# A nanobody against an AA1-like domain-containing protein

An aspartate on one of the target's strands met both a lysine and a threonine of the starting binder, a 120-residue nanobody. The target was an AA1-like domain-containing protein from Pleosporales, possibly a single domain of it. All structures and binding outcomes here were computed, and none was tested by experiment.

Target sequence: MLSPILPLLLSTLPLLTTATPLLTRQSDTPSLTITNFIAFHADPYIEGAQSNLSFHVSDTRPGALGIEVDCAVPPTYFNLYAISALFDNCGDMARDVWYRYSETGLTVRRGWWVNETAYVRGTATQSLAGINPTTLADGKLWRKEEAWAFPMTVRASNPP

Starting nanobody: QVQLQESGGGLVQPGGSLRLSCAASGSISNILVMGWYRQTPGNQRELVATILDDGRAYYADSLKGRFTISRENAENTVYLQMNSLKPEDTAIYYCKYAVRIDRENKVTYWGQGTQVTVSS

Folding the sequences together gives this model.
Amino acid sequence: MLSPILPLLLSTLPLLTTATPLLTRQSDTPSLTITNFIAFHADPYIEGAQSNLSFHVSDTRPGALGIEVDCAVPPTYFNLYAISALFDNCGDMARDVWYRYSETGLTVRRGWWVNETAYVRGTATQSLAGINPTTLADGKLWRKEEAWAFPMTVRASNPP
Amino acid sequence: QVQLQESGGGLVQPGGSLRLSCAASGSISNILVMGWYRQTPGNQRELVATILDDGRAYYADSLKGRFTISRENAENTVYLQMNSLKPEDTAIYYCKYAVRIDRENKVTYWGQGTQVTVSS
């Protein structure tokens, strides 16, 4: 009586399925805060009326990540969308804070070092759709004095 | 670093003329816009004149006919010819350059300012 013994190799590789259903708040998206936002669009048919744009940018992250800077377009006869179509600096090139303003809204961009060798840039856009304009005799005013959050999409970048 | 410096300011009697100039240190290219602004104490800078890279010029409405902006592209220089000066033209005059640095970015440079005083 010969019984053939067939060796059955059972691979028992453990499948590590780590389903962590825990929603955590430990890795928040970096965000800029805009305050005192003013966009005044002058009526082009009112002689002498001038447009302007101004706002304050803050980043409240601790240490070297924190910033406070003002951005502005001084009074102008030009269309704000036309002259703010390219990114422009917020007065201090060393902080690497830039803005663009168009019909799609306000876009802010900031770069920072994540360590001694890696640089990133965050970009965020907010529409003005949530701001009710005030119609004045010489144009329309969009104003938001309170904090306005700009959560950033962050990408690796070359430093400036 | 680009630095802008105004010159040609000074004291002049009413009805007189001055020519301001603004020069950039170093080599720059792709200057989109040059312009002149002025400021009196306690007020924001106001636009005086601007000139595009194609030579189109724009003026504050109150200044039409008295002031002329021009640019010399070979020297990256902007001028402001001011005629028929009035006491209300007394201010610090600043030049401004908007320079394209790539497809998406520009930089705005300001000069240090030059005093213009119109007084009898």

Residues were numbered sequentially along each chain, without an antibody numbering scheme. Each mutant was made from the running best, initially the starting nanobody.

## CDR3 and the strand around target D88

The complex bearing Y58F, R100H and N105T was predicted to be far looser than the starting one. Originally, Y58 in CDR2 had rested on target F78, while in CDR3 R100 had lain against target L86 and N105 had hydrogen-bonded to target R109. The mutant could not be placed reliably, and no single change could be blamed.

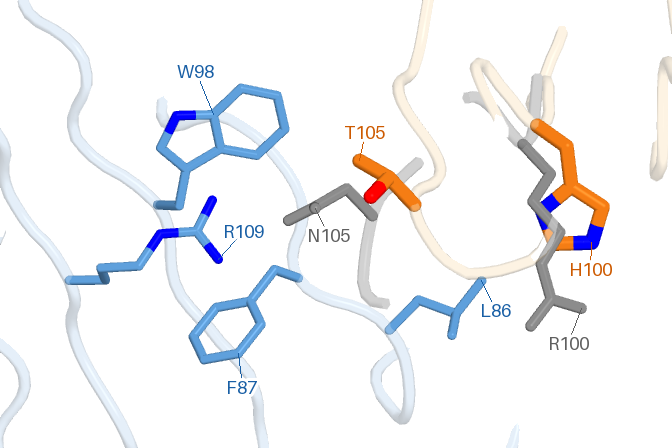
N105T and R100H near target L86, F87, W98 and R109, overlaid on the earlier pose, with old side chains gray, new ones orange and target residues blue. Dashes in these pictures mark polar contacts in a single prediction; a bond that most other predictions lack is treated as absent in the text.

K106F was expected to leave the binder much less able to bind. This CDR3 lysine had formed a salt bridge with target D88, packed against L86 and D88, and hydrogen-bonded to the backbones of I83 and F87. No dependable pose emerged with phenylalanine, plausibly because a rigid, uncharged ring could not replace those side-chain polar contacts.

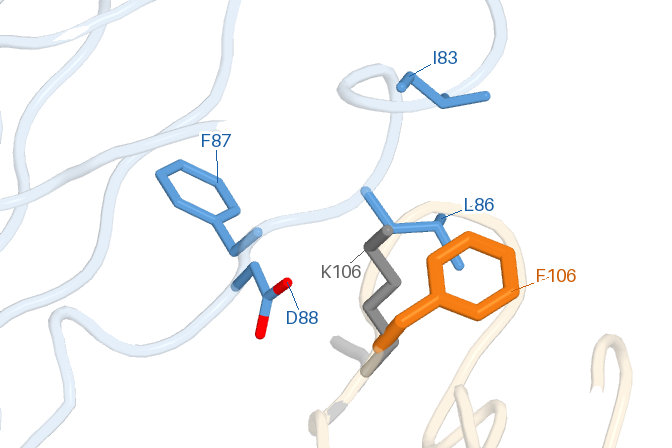
K106F overlaid on the earlier pose, with target I83, L86, F87 and D88.

The mutant combining Y58F, E104M and K106R was predicted to show far weaker binding than the running best. E104 in CDR3 had paired backbone to backbone with target F87. Although arginine preserved the charge at 106, the pose was again uncertain, and the three effects could not be separated.

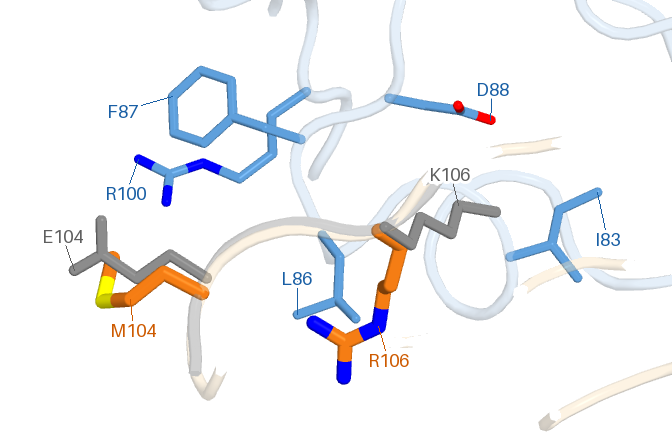
K106R and E104M overlaid on the earlier pose, near target I83, L86, F87 and D88.

With A98V, R103E and E104G, all in CDR3, the modelled complex was much looser and had no trustworthy arrangement. Binder A98 had made no lasting contact, and R103 had only grazed target L86. Glycine may have made the backbone facing target F87 too flexible, but that change was not isolated.

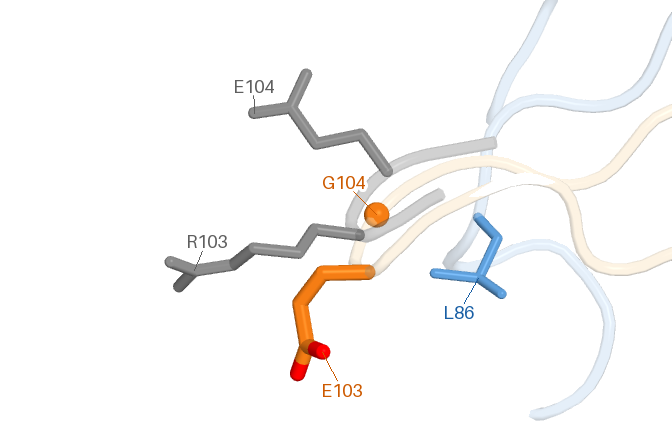
E104G and R103E, with target L86.

T108N was predicted to leave the binder far less able to bind. The CDR3 threonine had hydrogen-bonded to target D88 through both backbone and side chain. Asparagine kept only the side-chain bond, and binder T50 lost its packing on target F78. The larger amide may have fitted poorly, though the contacts did not fully explain so large a decline.

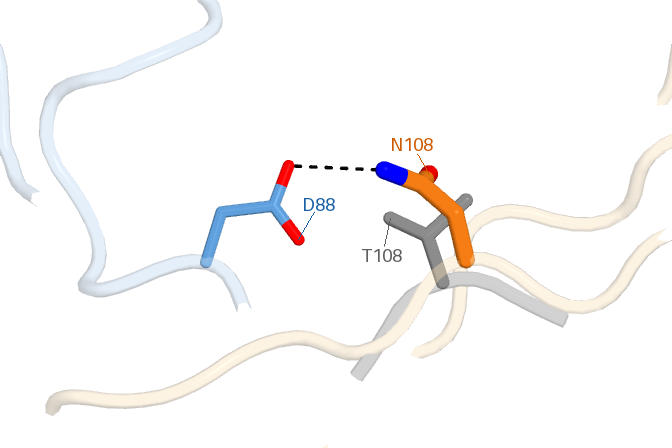
T108N beside target D88.

## CDR2 and the loop from target P74 to F78

The Y59E mutant was expected to bind more strongly and became the running best. Tyrosine and glutamate alike merely brushed target Y77 from this CDR2 position, so the contacts offered no explanation.

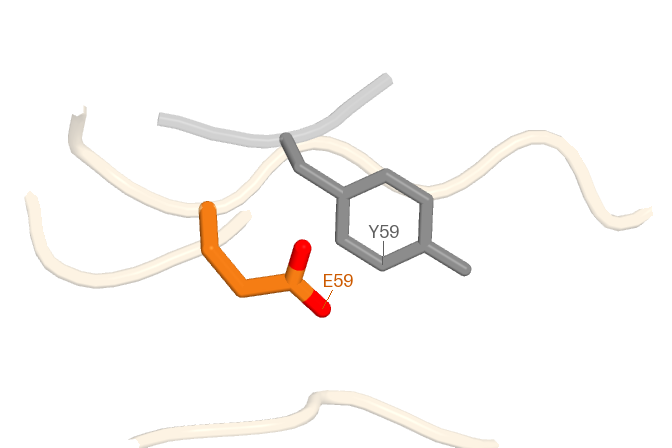
Y59E, with no target residue near enough to be drawn.

The complex bearing T50Q, A57K and Y58K in CDR2 was predicted to be tighter still, and all three changes were carried forward. Binder T50 had only packed on target F78. Glutamine kept that contact, added packing on T76, and hydrogen-bonded to T76 and the backbone of Y77. At binder position 58, packing shifted from target F78 to Y77, while 57 still had no steady partner. In the framework, L47 gained contact with target T76, and D61 lost hydrogen bonds to target G48 and Y77. The glutamine's bonds were a plausible source of the gain, but credit belonged to the set.

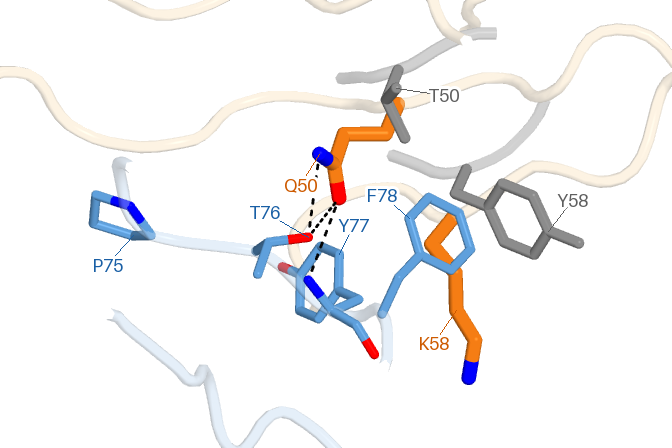
T50Q and Y58K against target P75, T76, Y77 and F78.

Q50I was expected to make the nanobody a poorer binder. Isoleucine still touched target F78 but lost both hydrogen bonds and the packing on T76. Binder L47 also lost contact with target Q50 and P75, although binder D61 regained a backbone bond to target Y77. This loop apparently favored a side chain offering polar contacts as well as packing.

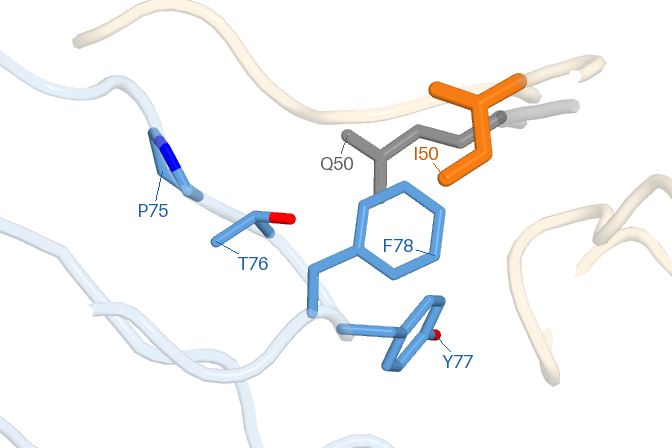
Q50I against target P75, T76, Y77 and F78.

## Around target D88, F78, I83 and P74

The T108S mutant was predicted to bind on par with the running best and was not retained. Like asparagine, serine kept the side-chain bond to target D88 and lost the backbone one. That loss alone therefore seemed not to explain the asparagine result, and a small hydroxyl side chain appeared to suit the position.

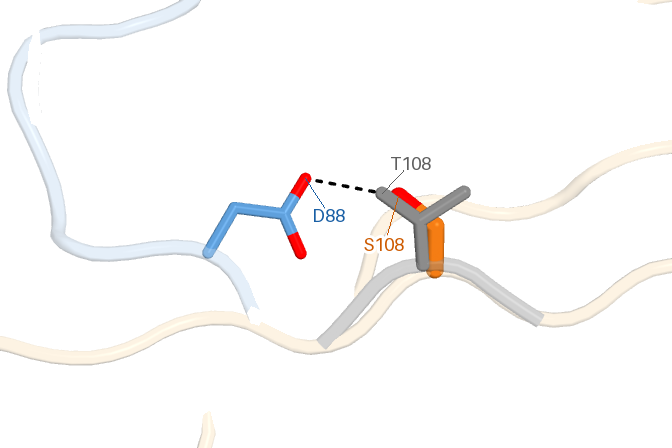
T108S beside target D88.

With L52Q, E59D and I101W, the computed complex was far looser. In CDR2, position 52 still packed on target F78 and 59 still grazed Y77, while 101 in CDR3 lost its faint contact with target W98. Binder Y37 lost its hydrogen bond to the backbone of target P75, and binder L47 its packing on target Q50 and P75, although binder D61 gained a backbone bond to target Y77. The framework contacts seemed disturbed, but the responsible change was unclear.

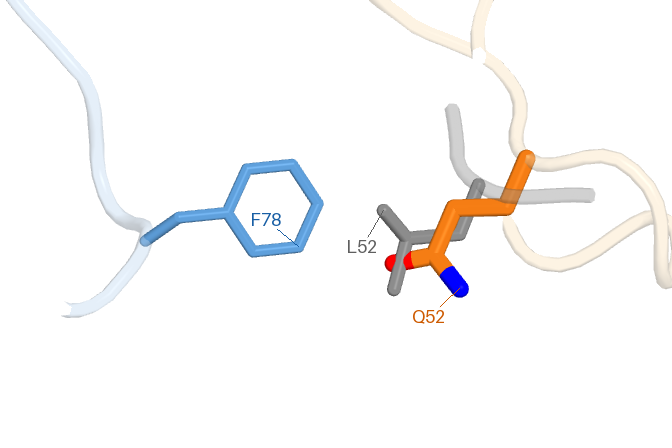
L52Q beside target F78.

L32Y in CDR1 was predicted to reduce the binder's ability to bind. Leucine had skimmed target L86, and tyrosine skimmed I83 instead. The larger ring gained no real packing, but such marginal contacts did not account for the decline.

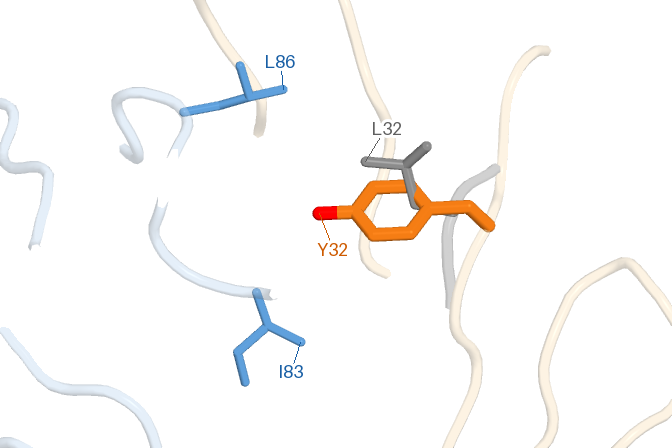
L32Y near target I83 and L86.

The K96S mutant was expected to show stronger binding and became the running best. The lysine, at the base of CDR3, had packed on target P74, whereas serine made no persistent contact. Removing a long, charged side chain beside a nonpolar proline may have relieved crowding or the cost of burying a charge.

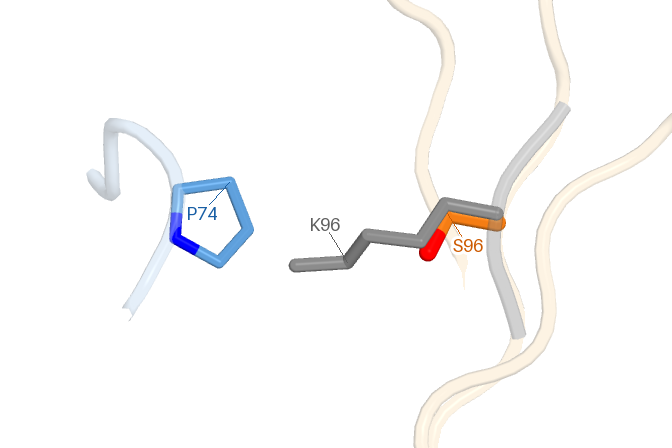
K96S near target P74.

## Side chains along CDR3 and CDR2

The complex bearing K106H was predicted to be looser than with the running best. Histidine preserved the packing on target L86 and D88 and the backbone pairing with F87, and binder N105 gained contact with target W98. However, the salt bridge to D88 became an ordinary hydrogen bond. Together with K106F, this suggested that lysine's charge and reach mattered.

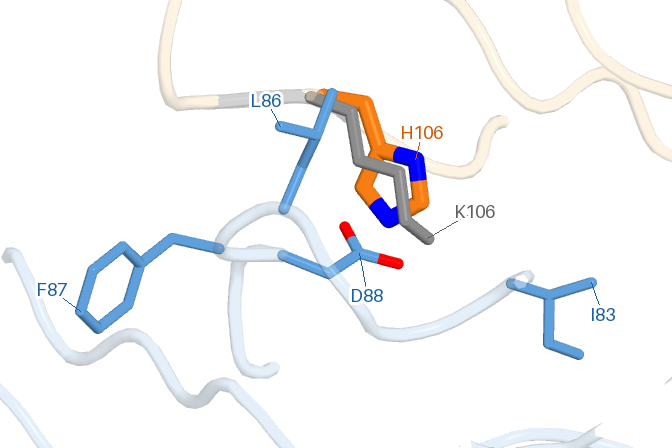
K106H with target I83, L86, F87 and D88.

E104I was expected to leave the binder about as able to bind, and was not adopted. The backbone bond to target F87 persisted, and binder N105 again packed on target W98. A main-chain contact could plausibly tolerate a different side chain, although methionine and glycine had been tried only in combinations.

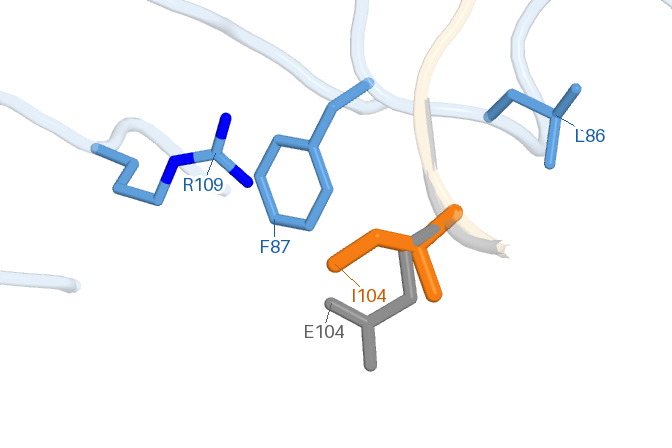
E104I near target L86, F87 and R109.

The R103E mutant was predicted to bind much like the running best, which stayed in place. Either residue made only glancing contact with target L86, consistent with indifference to charge here. This pointed toward A98V, E104G or the combination as the cause of the earlier triple mutant's decline.

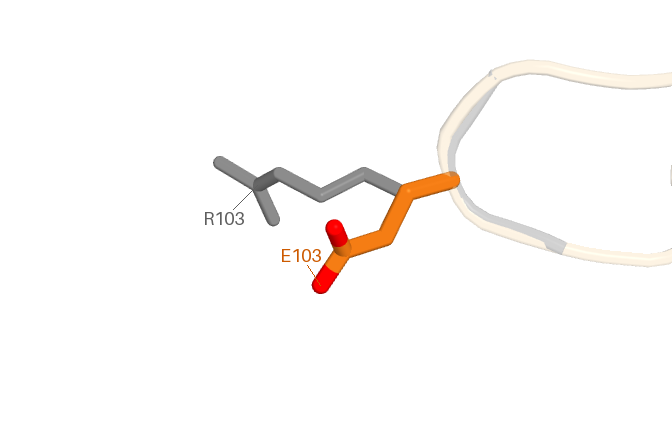
R103E, with no target residue within drawing distance.

With R56H in CDR2, the modelled complex was essentially no tighter or looser, and the change was set aside. Histidine packed on target F78, which arginine had hardly reached, so added contact with this ring did not guarantee a gain.

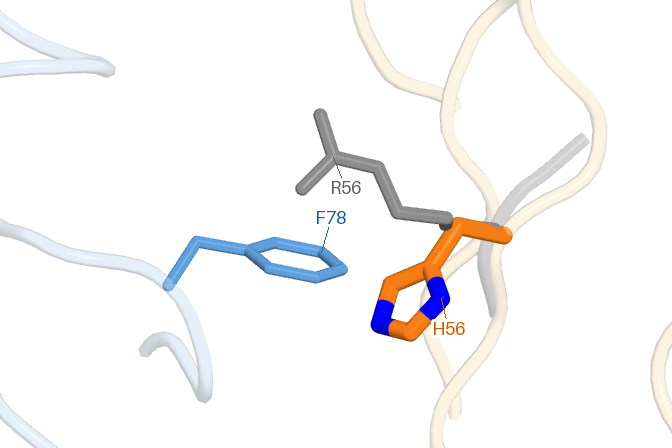
R56H beside target F78.

T108I was predicted to leave the binder less able to bind. Isoleucine lost both hydrogen bonds to target D88 and leaned on P74 instead, while binder N105 gained packing on target W98. Nonpolar contact apparently could not substitute for the hydroxyl shared by threonine and serine.

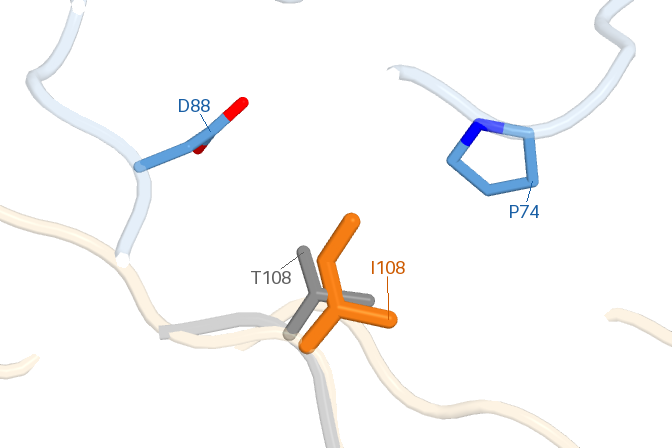
T108I with target P74 and D88.

The E59Y reversion was expected to show weaker binding than the running best. Tyrosine made a backbone hydrogen bond to target Y77, which glutamate had only brushed. The preference for glutamate thus held in a second background, still unexplained by the contacts.

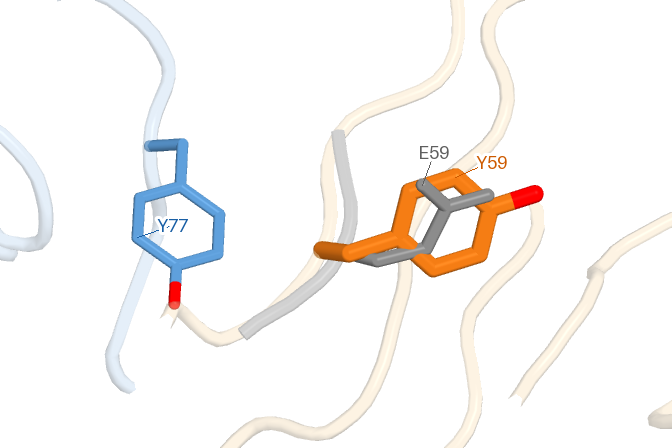
E59Y beside target Y77.

## The interface as a whole

The best design carried T50Q, A57K, Y58K, Y59E and K96S. Its interface was modelled with confidence, and its predicted binding was far better than that of the start.

Final nanobody: QVQLQESGGGLVQPGGSLRLSCAASGSISNILVMGWYRQTPGNQRELVAQILDDGRKKEADSLKGRFTISRENAENTVYLQMNSLKPEDTAIYYCSYAVRIDRENKVTYWGQGTQVTVSS

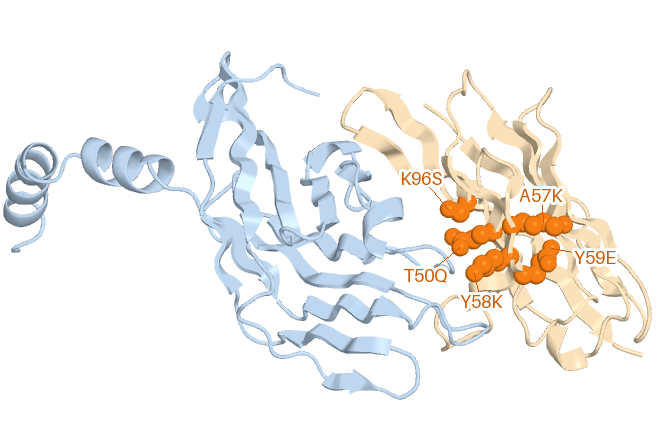
The final complex, with the target pale blue, the binder pale orange and the side chains that differ from the start as orange spheres.

At target D88, the predictions favored a salt-bridging lysine at binder position 106 and a small hydroxyl residue, threonine or serine, at 108. Around them, the binder backbone at 104 and 106 paired with target F87, binder N105 bonded to target R109, and binder V107 packed on target M93 and W98.

At the target's P74 to F78 loop, they favored glutamine at binder position 50, which both packed and hydrogen-bonded, and a small serine at 96. Binder Y37, L47, L52, K58 and W110 supplied the surrounding packing, although their individual contributions were not isolated. Glutamate was preferred to tyrosine at 59, while 56, 103 and 104 each tolerated a quite different side chain.

The predictions argued against phenylalanine or histidine at 106, asparagine or isoleucine at 108, isoleucine at 50 and tyrosine at 32. Above all, they favored preserving the polar contacts to target D88, T76 and Y77 over trading them for nonpolar bulk.